Side-chain substitutions in a minibinder against alpha-ribazole phosphatase

The target was alpha-ribazole phosphatase from Cytophagales: MEIYLIRHTAVQAPGICYGHYDVPLADTFTAEVAQLRPKLPPPPYRVFSSPALRCQALAETVATEILPDERLREMNFGTWENRLWAELPSAETAPWMADYVTLAPPQGETFGAVQQRAAAFLDELTATAAEEPTLVFTHGGTIRALVCHCLEIPLRNAFRMQIDYASVTKLQLQHGRWQLVFLNK

The starting design was an 89-residue minibinder: GSSFWLRFFADQHMGSRKIPDSPADLDDFLDGAEAYAAFLKKQIRSDDVPEELREDARAELAEVKALYRRALAKSKNPKFRAAAPEVLA

Structure prediction before any mutation:
Amino acid sequence: MEIYLIRHTAVQAPGICYGHYDVPLADTFTAEVAQLRPKLPPPPYRVFSSPALRCQALAETVATEILPDERLREMNFGTWENRLWAELPSAETAPWMADYVTLAPPQGETFGAVQQRAAAFLDELTATAAEEPTLVFTHGGTIRALVCHCLEIPLRNAFRMQIDYASVTKLQLQHGRWQLVFLNK
Amino acid sequence: GSSFWLRFFADQHMGSRKIPDSPADLDDFLDGAEAYAAFLKKQIRSDDVPEELREDARAELAEVKALYRRALAKSKNPKFRAAAPEVLA
């Protein structure tokens, strides 16, 4: 089974905390789509996407049938959503900065919870025994969480991986074992 | 820095450390870097932030300033040259 994880294109929301909150795409969208296309497998393929508008917009450039899944969303930042990071109270953000895997923003999710729901999506997907490649349009945090899950990397190390806007990361399941074929291409 | 926890905030602000060539990409990169620098400066100045995290933020800010200077050298947009003294301070 071949799985292609695609991060959405750049957004126009400088300094804004966003996860579940929808933010506008940057003016670079068309150029990023053109650079992305040669990195994708030829059809036929299945397409799943985070419901976030920034992911849906990209997925729509390569498919007409897109299966949205809430488990592919970025972290929910709760009450921090749509506020400037620089304006959030340091009394709230500082403890979280030290351990975002086990601590959550107020009314938000831990990064551990993001990994759990993303891994549940992936486990369900692999149970369907698809022959064609699967494209998954999602977010930088979600991609990192999935790679950590598949390779048994401690989740606190997730941000040792660079995942650029409009990048492709390929995972392959063979004989019950995950392989990272390439990262951040 | 010695800590990778700030890379989350780098991703939230910039998405990439690769300096782009096109003017539109460069403007977006510089906007993100300015916002990230402002965030880091706040962490450095805050009594609520432990000294270890403030040290990591200082190291990260130095890296962001270096990226900002390199991107600024490629930019033709006067908005960023006008903002540069404050960002680099």

All structures and outcomes here are a structural model's predictions, plausible but never verified by measurement.

In the starting complex, the binder's first helix lay across a largely hydrophobic patch formed by the target's F77, W85, W96, M97 and F159, with the target's R7, R144 and R160 nearby. The second helix reached the target's P14, T28, W85 and A86, and the loop after it met the target's S90 and A91. Each round made substitutions in the template, meaning the best design so far.

Round 1 tried F4Y, and the predicted hold on the target was neither tighter nor looser. In the binder's first helix, phenylalanine and tyrosine both rested against the target's R160. The added hydroxyl found no new partner, and the starting design remained the template.

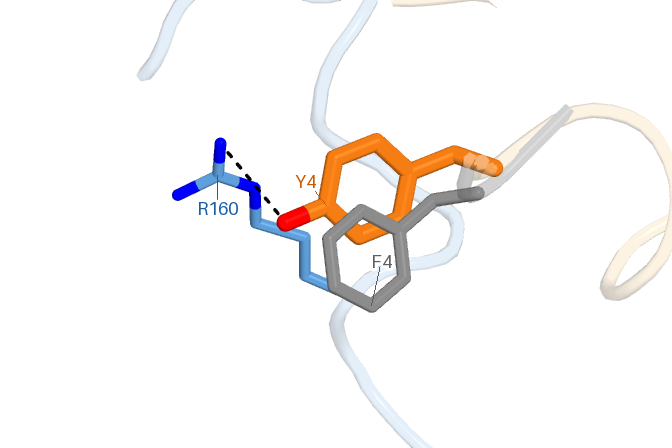
F4Y beside the target's R160, with the old side chain in gray, the new one in orange and the target in blue. In every panel, a dashed line is a polar contact in that particular model; some don't hold up in repeat predictions, and the text doesn't count them.

Round 2 made L53M, which was expected to strengthen binding. The leucine, in the binder's third helix, had only grazed the target's M97, whereas methionine settled against it. A longer, unbranched side chain probably bridged the gap more easily while keeping the contact hydrophobic. L53M was carried forward.

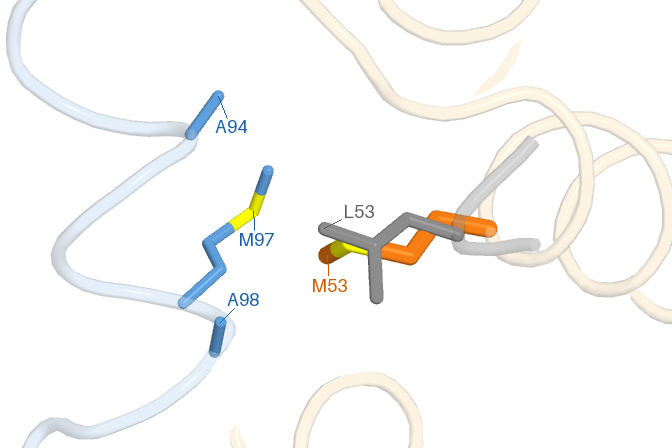
L53M with the target's A94, M97 and A98.

In round 3, D25L was predicted to be harmful to binding. Leucine in the second helix made fuller contact with the target's T28 than aspartate had, and the binder's Q12 gained a hydrogen bond to the target's W85. However, the binder's D31 lost contact with the target's P14, so the local gain may have come at the expense of how the helix sat. The substitution was dropped.

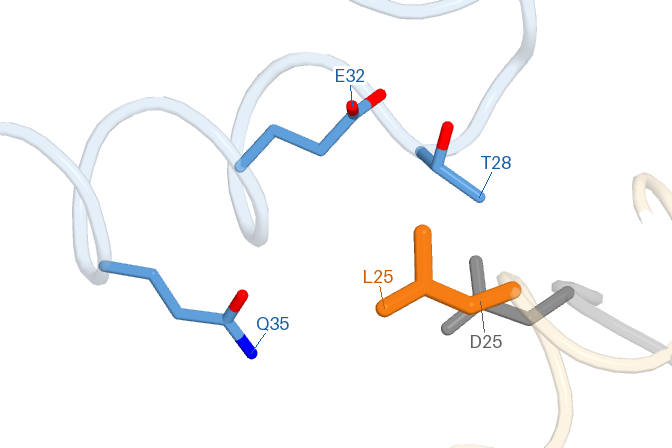
D25L with the target's T28, E32 and Q35.

Round 4 introduced F9M, and the modelled hold became tighter. Phenylalanine in the first helix had touched the target's W85, W96 and M97, and methionine kept W85 and M97. Around it, the binder's F8 traded the target's W85 for Y100, the binder's F39 reached M97, and the binder's S46 lost its hydrogen bond to the target's S90. A flexible chain may have let the neighboring rings fit better. F9M joined the template.

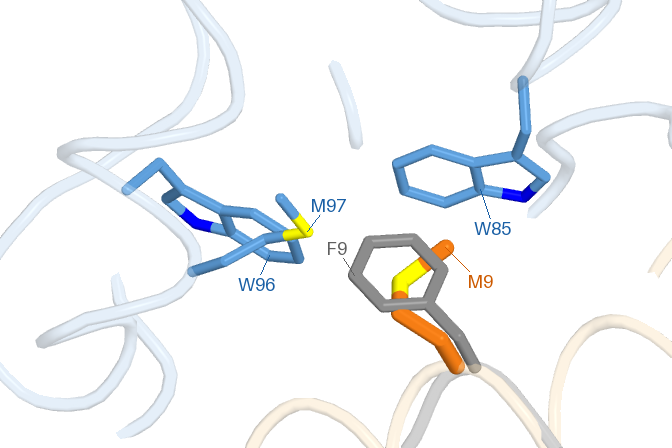
F9M with the target's W85, W96 and M97.

Round 5's H13V was expected to leave binding about unchanged. Valine in the first helix leaned on the target's W85, as histidine had. The binder's F4 and R7 gained contacts with the target's A98, D99 and R160, while its G15 lost a backbone hydrogen bond to the target's Q162 and its A35 left the target's P14. These shifts may have cancelled out, and the template kept H13.

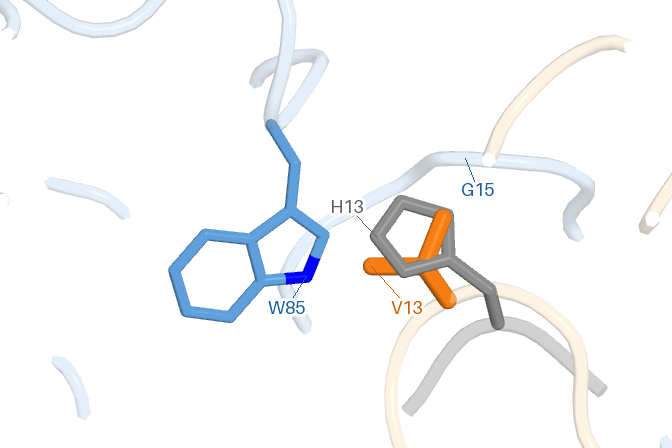
H13V with the target's G15 and W85.

Round 6 paired D25G with D28V, a combination predicted to benefit binding. Both sat in the second helix. Position 25 stayed at the fringe of the target's T28, while valine extended position 28's light contact with the target's A26 and T28 to A10, V11 and Q12. The binder's D31 also gained a hydrogen bond to the target's Q12. That bond or the removal of negative charge may have helped, but neither substitution was tested alone. Both entered the template.

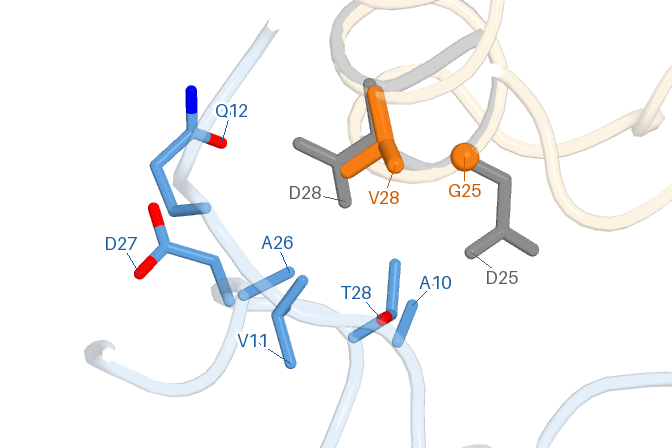
D25G and D28V with the target's A10, V11, Q12, A26, D27 and T28.

Round 7 combined F39M and M53I, and the computed hold was looser. Methionine at position 39, in the second helix, kept the target's W85 and A86 but lost M97. Isoleucine at 53 made no lasting contact where methionine had met the target's A94 and M97. The binder's M9 gained the target's W96, but its F8 lost M75 and its D48 lost S90 and A91. Uncovering M97 was a plausible cost, though it could not be assigned to either substitution. Neither was kept.

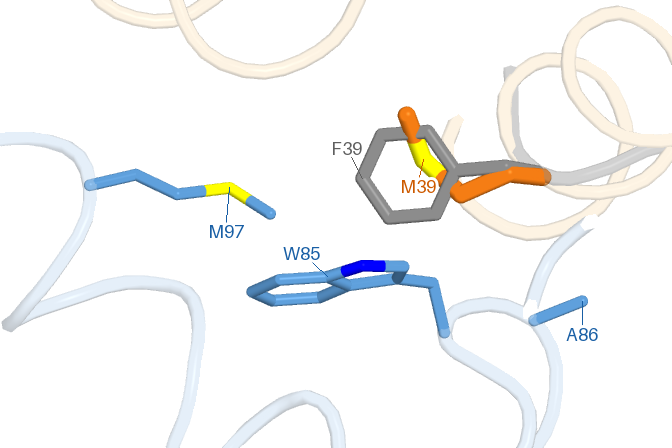
F39M with the target's W85, A86 and M97.

Round 8 tested F39P, which was expected to weaken binding. Proline also retained the target's W85 and A86 without reaching M97. The binder's M53 came away from M97 too, and contacts with the target's M75 and P14 disappeared, although the binder's F8 and S46 regained W85 and S90, respectively. Proline lacks both the ring's reach and the backbone hydrogen that a helix needs, and either could have mattered. The template kept F39.

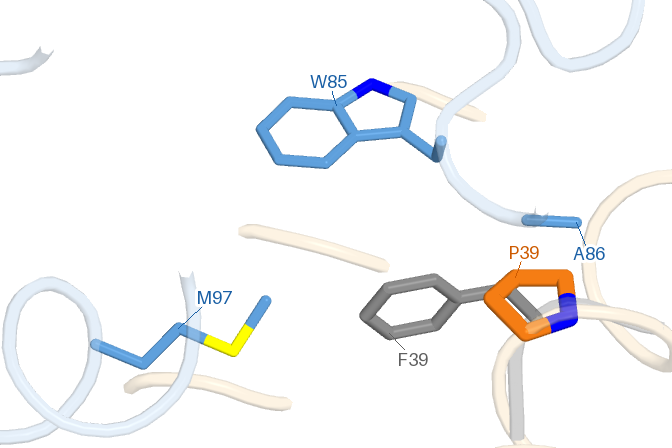
F39P with the target's W85, A86 and M97.

In round 9, H13F with S46D was inconsequential for predicted binding. Phenylalanine added the target's G15 to the existing W85 contact, and aspartate in the binder's loop turned a glancing approach to the target's S90 into a hydrogen bond. The binder's K42 gained packing against A86, but its Q12 and D48 lost the target's F77 and A91, respectively. The gains apparently did no more than offset the losses, and the template stood.

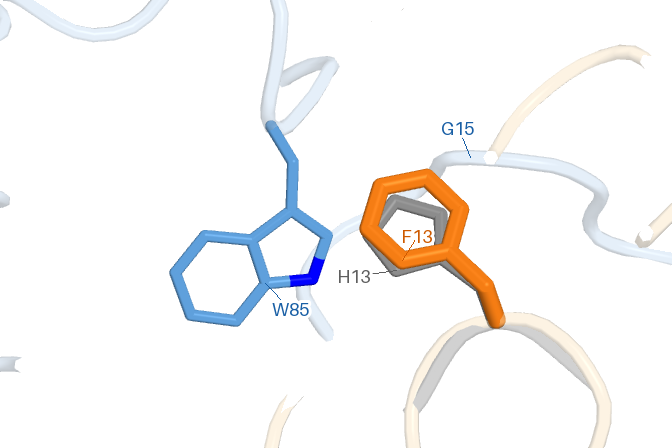
H13F with the target's G15 and W85.

Round 10 made R7Y in the binder's first helix, leaving the modelled hold about as tight as before. Tyrosine lay against the target's F159 and R160 just as arginine had, suggesting that this contact did not depend on a positive charge. It was not adopted.

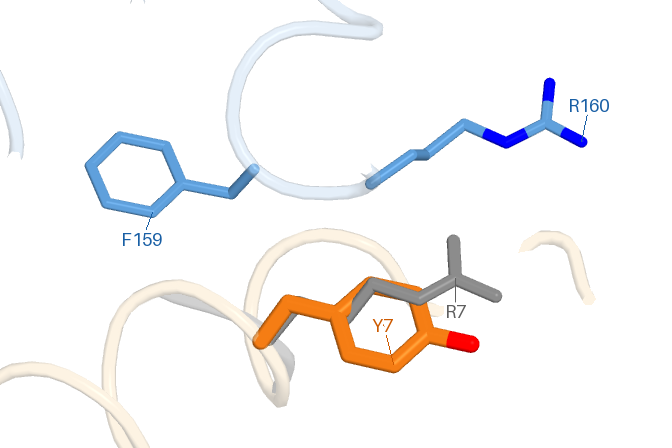
The binder's R7Y with the target's F159 and R160.

Round 11's F4I was expected to make little difference to binding. In this template, F4 touched the target's A98, Y100 and R156 and made a backbone hydrogen bond to Y100. Isoleucine touched R160 instead, and the binder's F8 lost the target's M75. The contacts did not explain why this cost so little. F4 stayed.

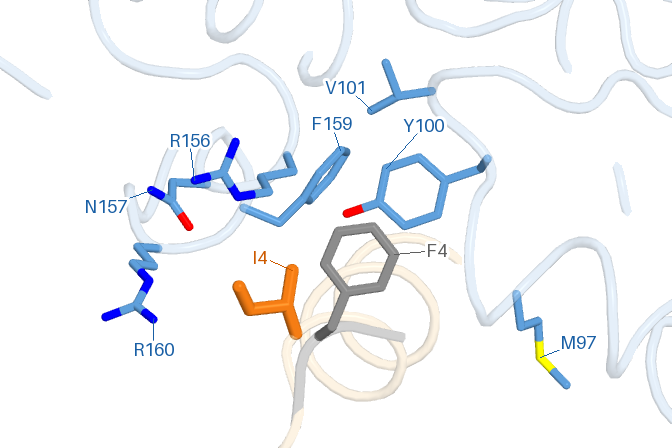
F4I with target residues including Y100, R156 and R160.

In round 12, the binder's R7S had no clear consequence for computed binding. Serine gave up the target's R160 but stayed against F159 and formed a hydrogen bond to its backbone. The bond may have compensated for the smaller surface, and the template was unchanged.

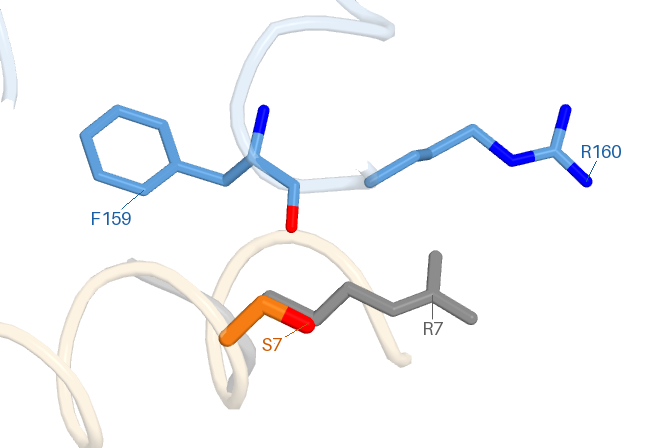
The binder's R7S with the target's F159 and R160.

Round 13 tried D11S, and the predicted hold neither tightened nor loosened. Aspartate in the first helix had formed salt bridges with the target's R7 and R144. Serine lost them while keeping contact with the target's F159, and the binder's Q12 left the target's F77. Charged groups pay a price for shedding water, which may be why the bridges seemed to be worth little overall. The template retained D11.

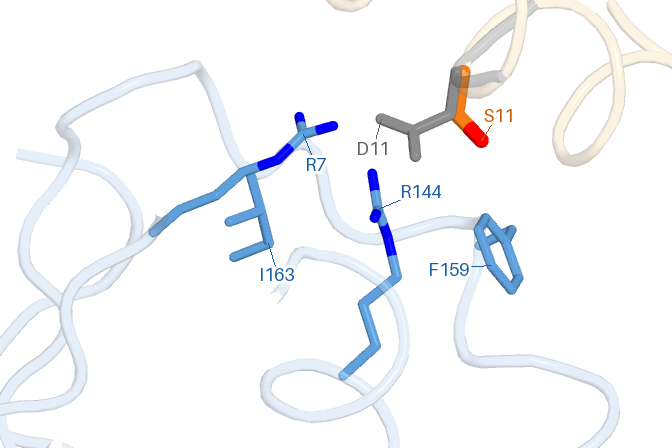
D11S with the target's R7, R144, F159 and I163.

Round 14 brought M9R and F39L, together expected to weaken binding. Arginine still met the target's W85 and M97 but placed a charge against that hydrophobic surface. Leucine kept W85 and A86 and, like the earlier replacements for F39, missed M97. The binder's F8 gained the target's F111, while its D11 gained a backbone hydrogen bond to the target's R7 but approached the target's similarly charged E74. The charges or the lost packing could have been responsible, and both substitutions were discarded.

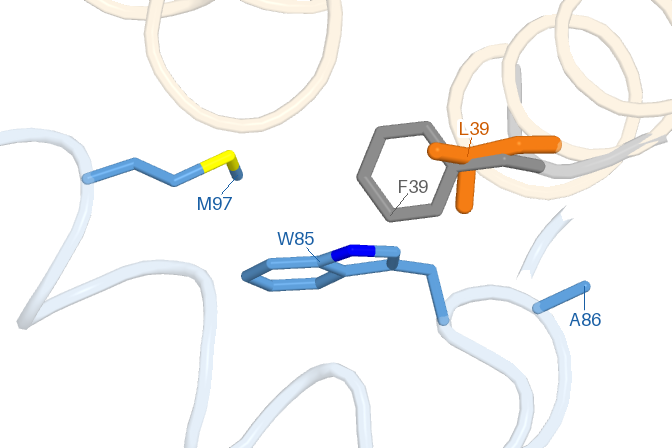
F39L with the target's W85, A86 and M97.

In round 15, A24I was predicted to be inconsequential for binding. Alanine in the second helix had scarcely reached the target's T28. Isoleucine rested on the target's D27 and T28, and the binder's V28 settled against A26. This polar edge may have offered little reward for hydrophobic bulk, and the template kept A24.

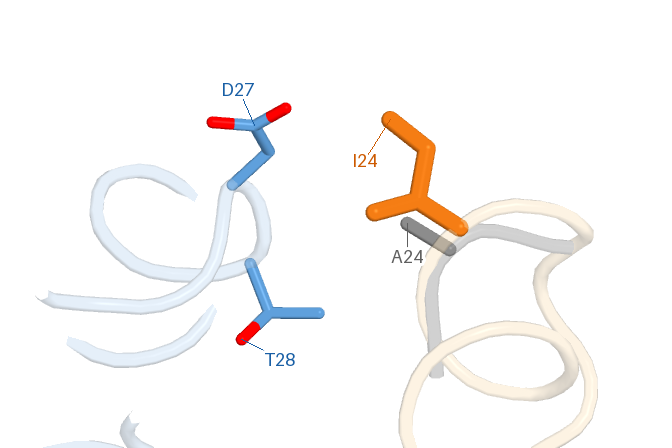
A24I with the target's D27 and T28.

Round 16 combined F4I and D48S, with no clear effect on the modelled hold. Isoleucine again exchanged the target's A98, Y100 and R156 for R160, and the binder's F8 again lost M75. In the loop, serine gave up packing against the target's S90 but stayed on A91 and hydrogen bonded to its backbone, while the binder's Q43 bonded to S90. One polar arrangement seemed to serve as well as the other. Neither substitution was carried forward.

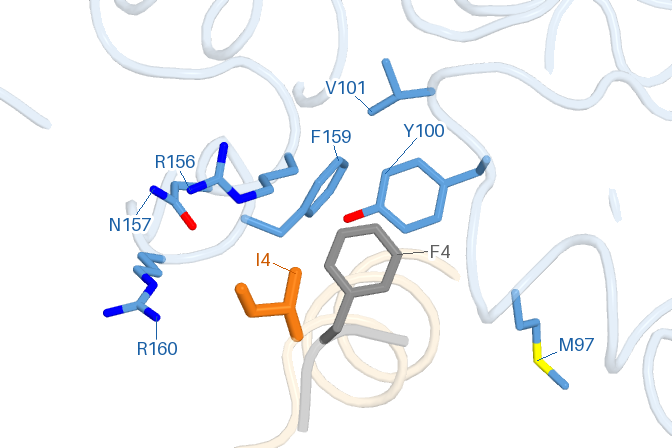
F4I with target residues including M97, Y100, R156 and R160.

Round 17 paired F8M with A38V and was expected to leave binding about the same. Methionine in the first helix kept the target's W96, Y100 and F159, lost M75 and F77, and added M97. Valine in the second helix only brushed the target's A86, as alanine had. The binder's M9 and V28 picked up the target's W96 and A26, perhaps making up for the lost ring. The template did not change.

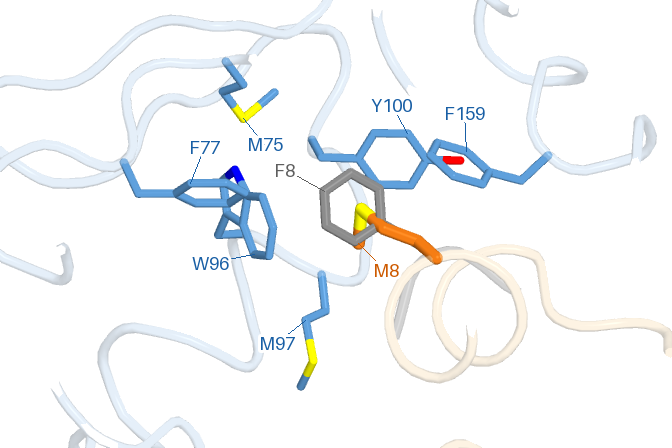
F8M with the target's M75, F77, W96, M97, Y100 and F159.

The best design carried F9M, D25G, D28V and L53M. It was predicted to bind far better than the start, and its interface was modelled with confidence.

Its sequence was: GSSFWLRFMADQHMGSRKIPDSPAGLDVFLDGAEAYAAFLKKQIRSDDVPEEMREDARAELAEVKALYRRALAKSKNPKFRAAAPEVLA

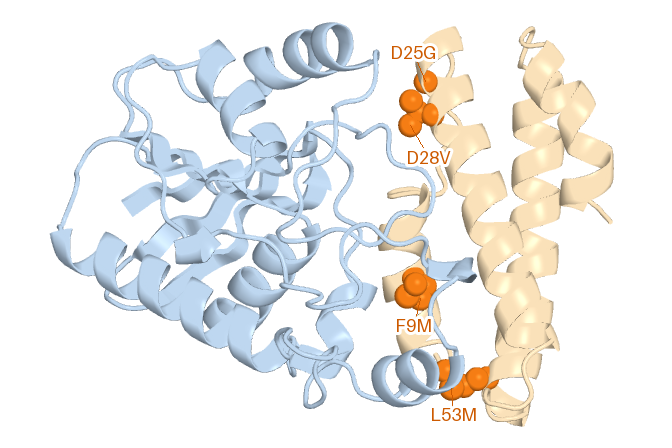
The whole final complex, with the target in pale blue, the binder in pale orange and the side chains that differ from the start as orange spheres.

The predictions favored a binder that covered the target's W85 and M97 with hydrophobic side chains of suitable reach. On the binder, that meant methionine over phenylalanine at 9, methionine over leucine at 53, and phenylalanine at 39. They also favored glycine at 25 together with valine at 28 over the original aspartates. The binder's F8 filled the neighboring aromatic patch, although methionine was tolerated there alongside A38V. Its W5 against M97, D31 at the target's Q12 and P14, and K42 bonded to the backbone of A86 and L88 also contributed contacts, but were never varied.

Binder positions 4, 7, 11, 13, 24, 46 and 48 accepted the alternatives tried without a clear predicted gain, even when contacts were added. The changes to avoid were leucine at 25, proline at 39, and the pairs F39M with M53I and M9R with F39L. Every variant that replaced F39 lost that position's contact with the target's M97 and was predicted to bind less well.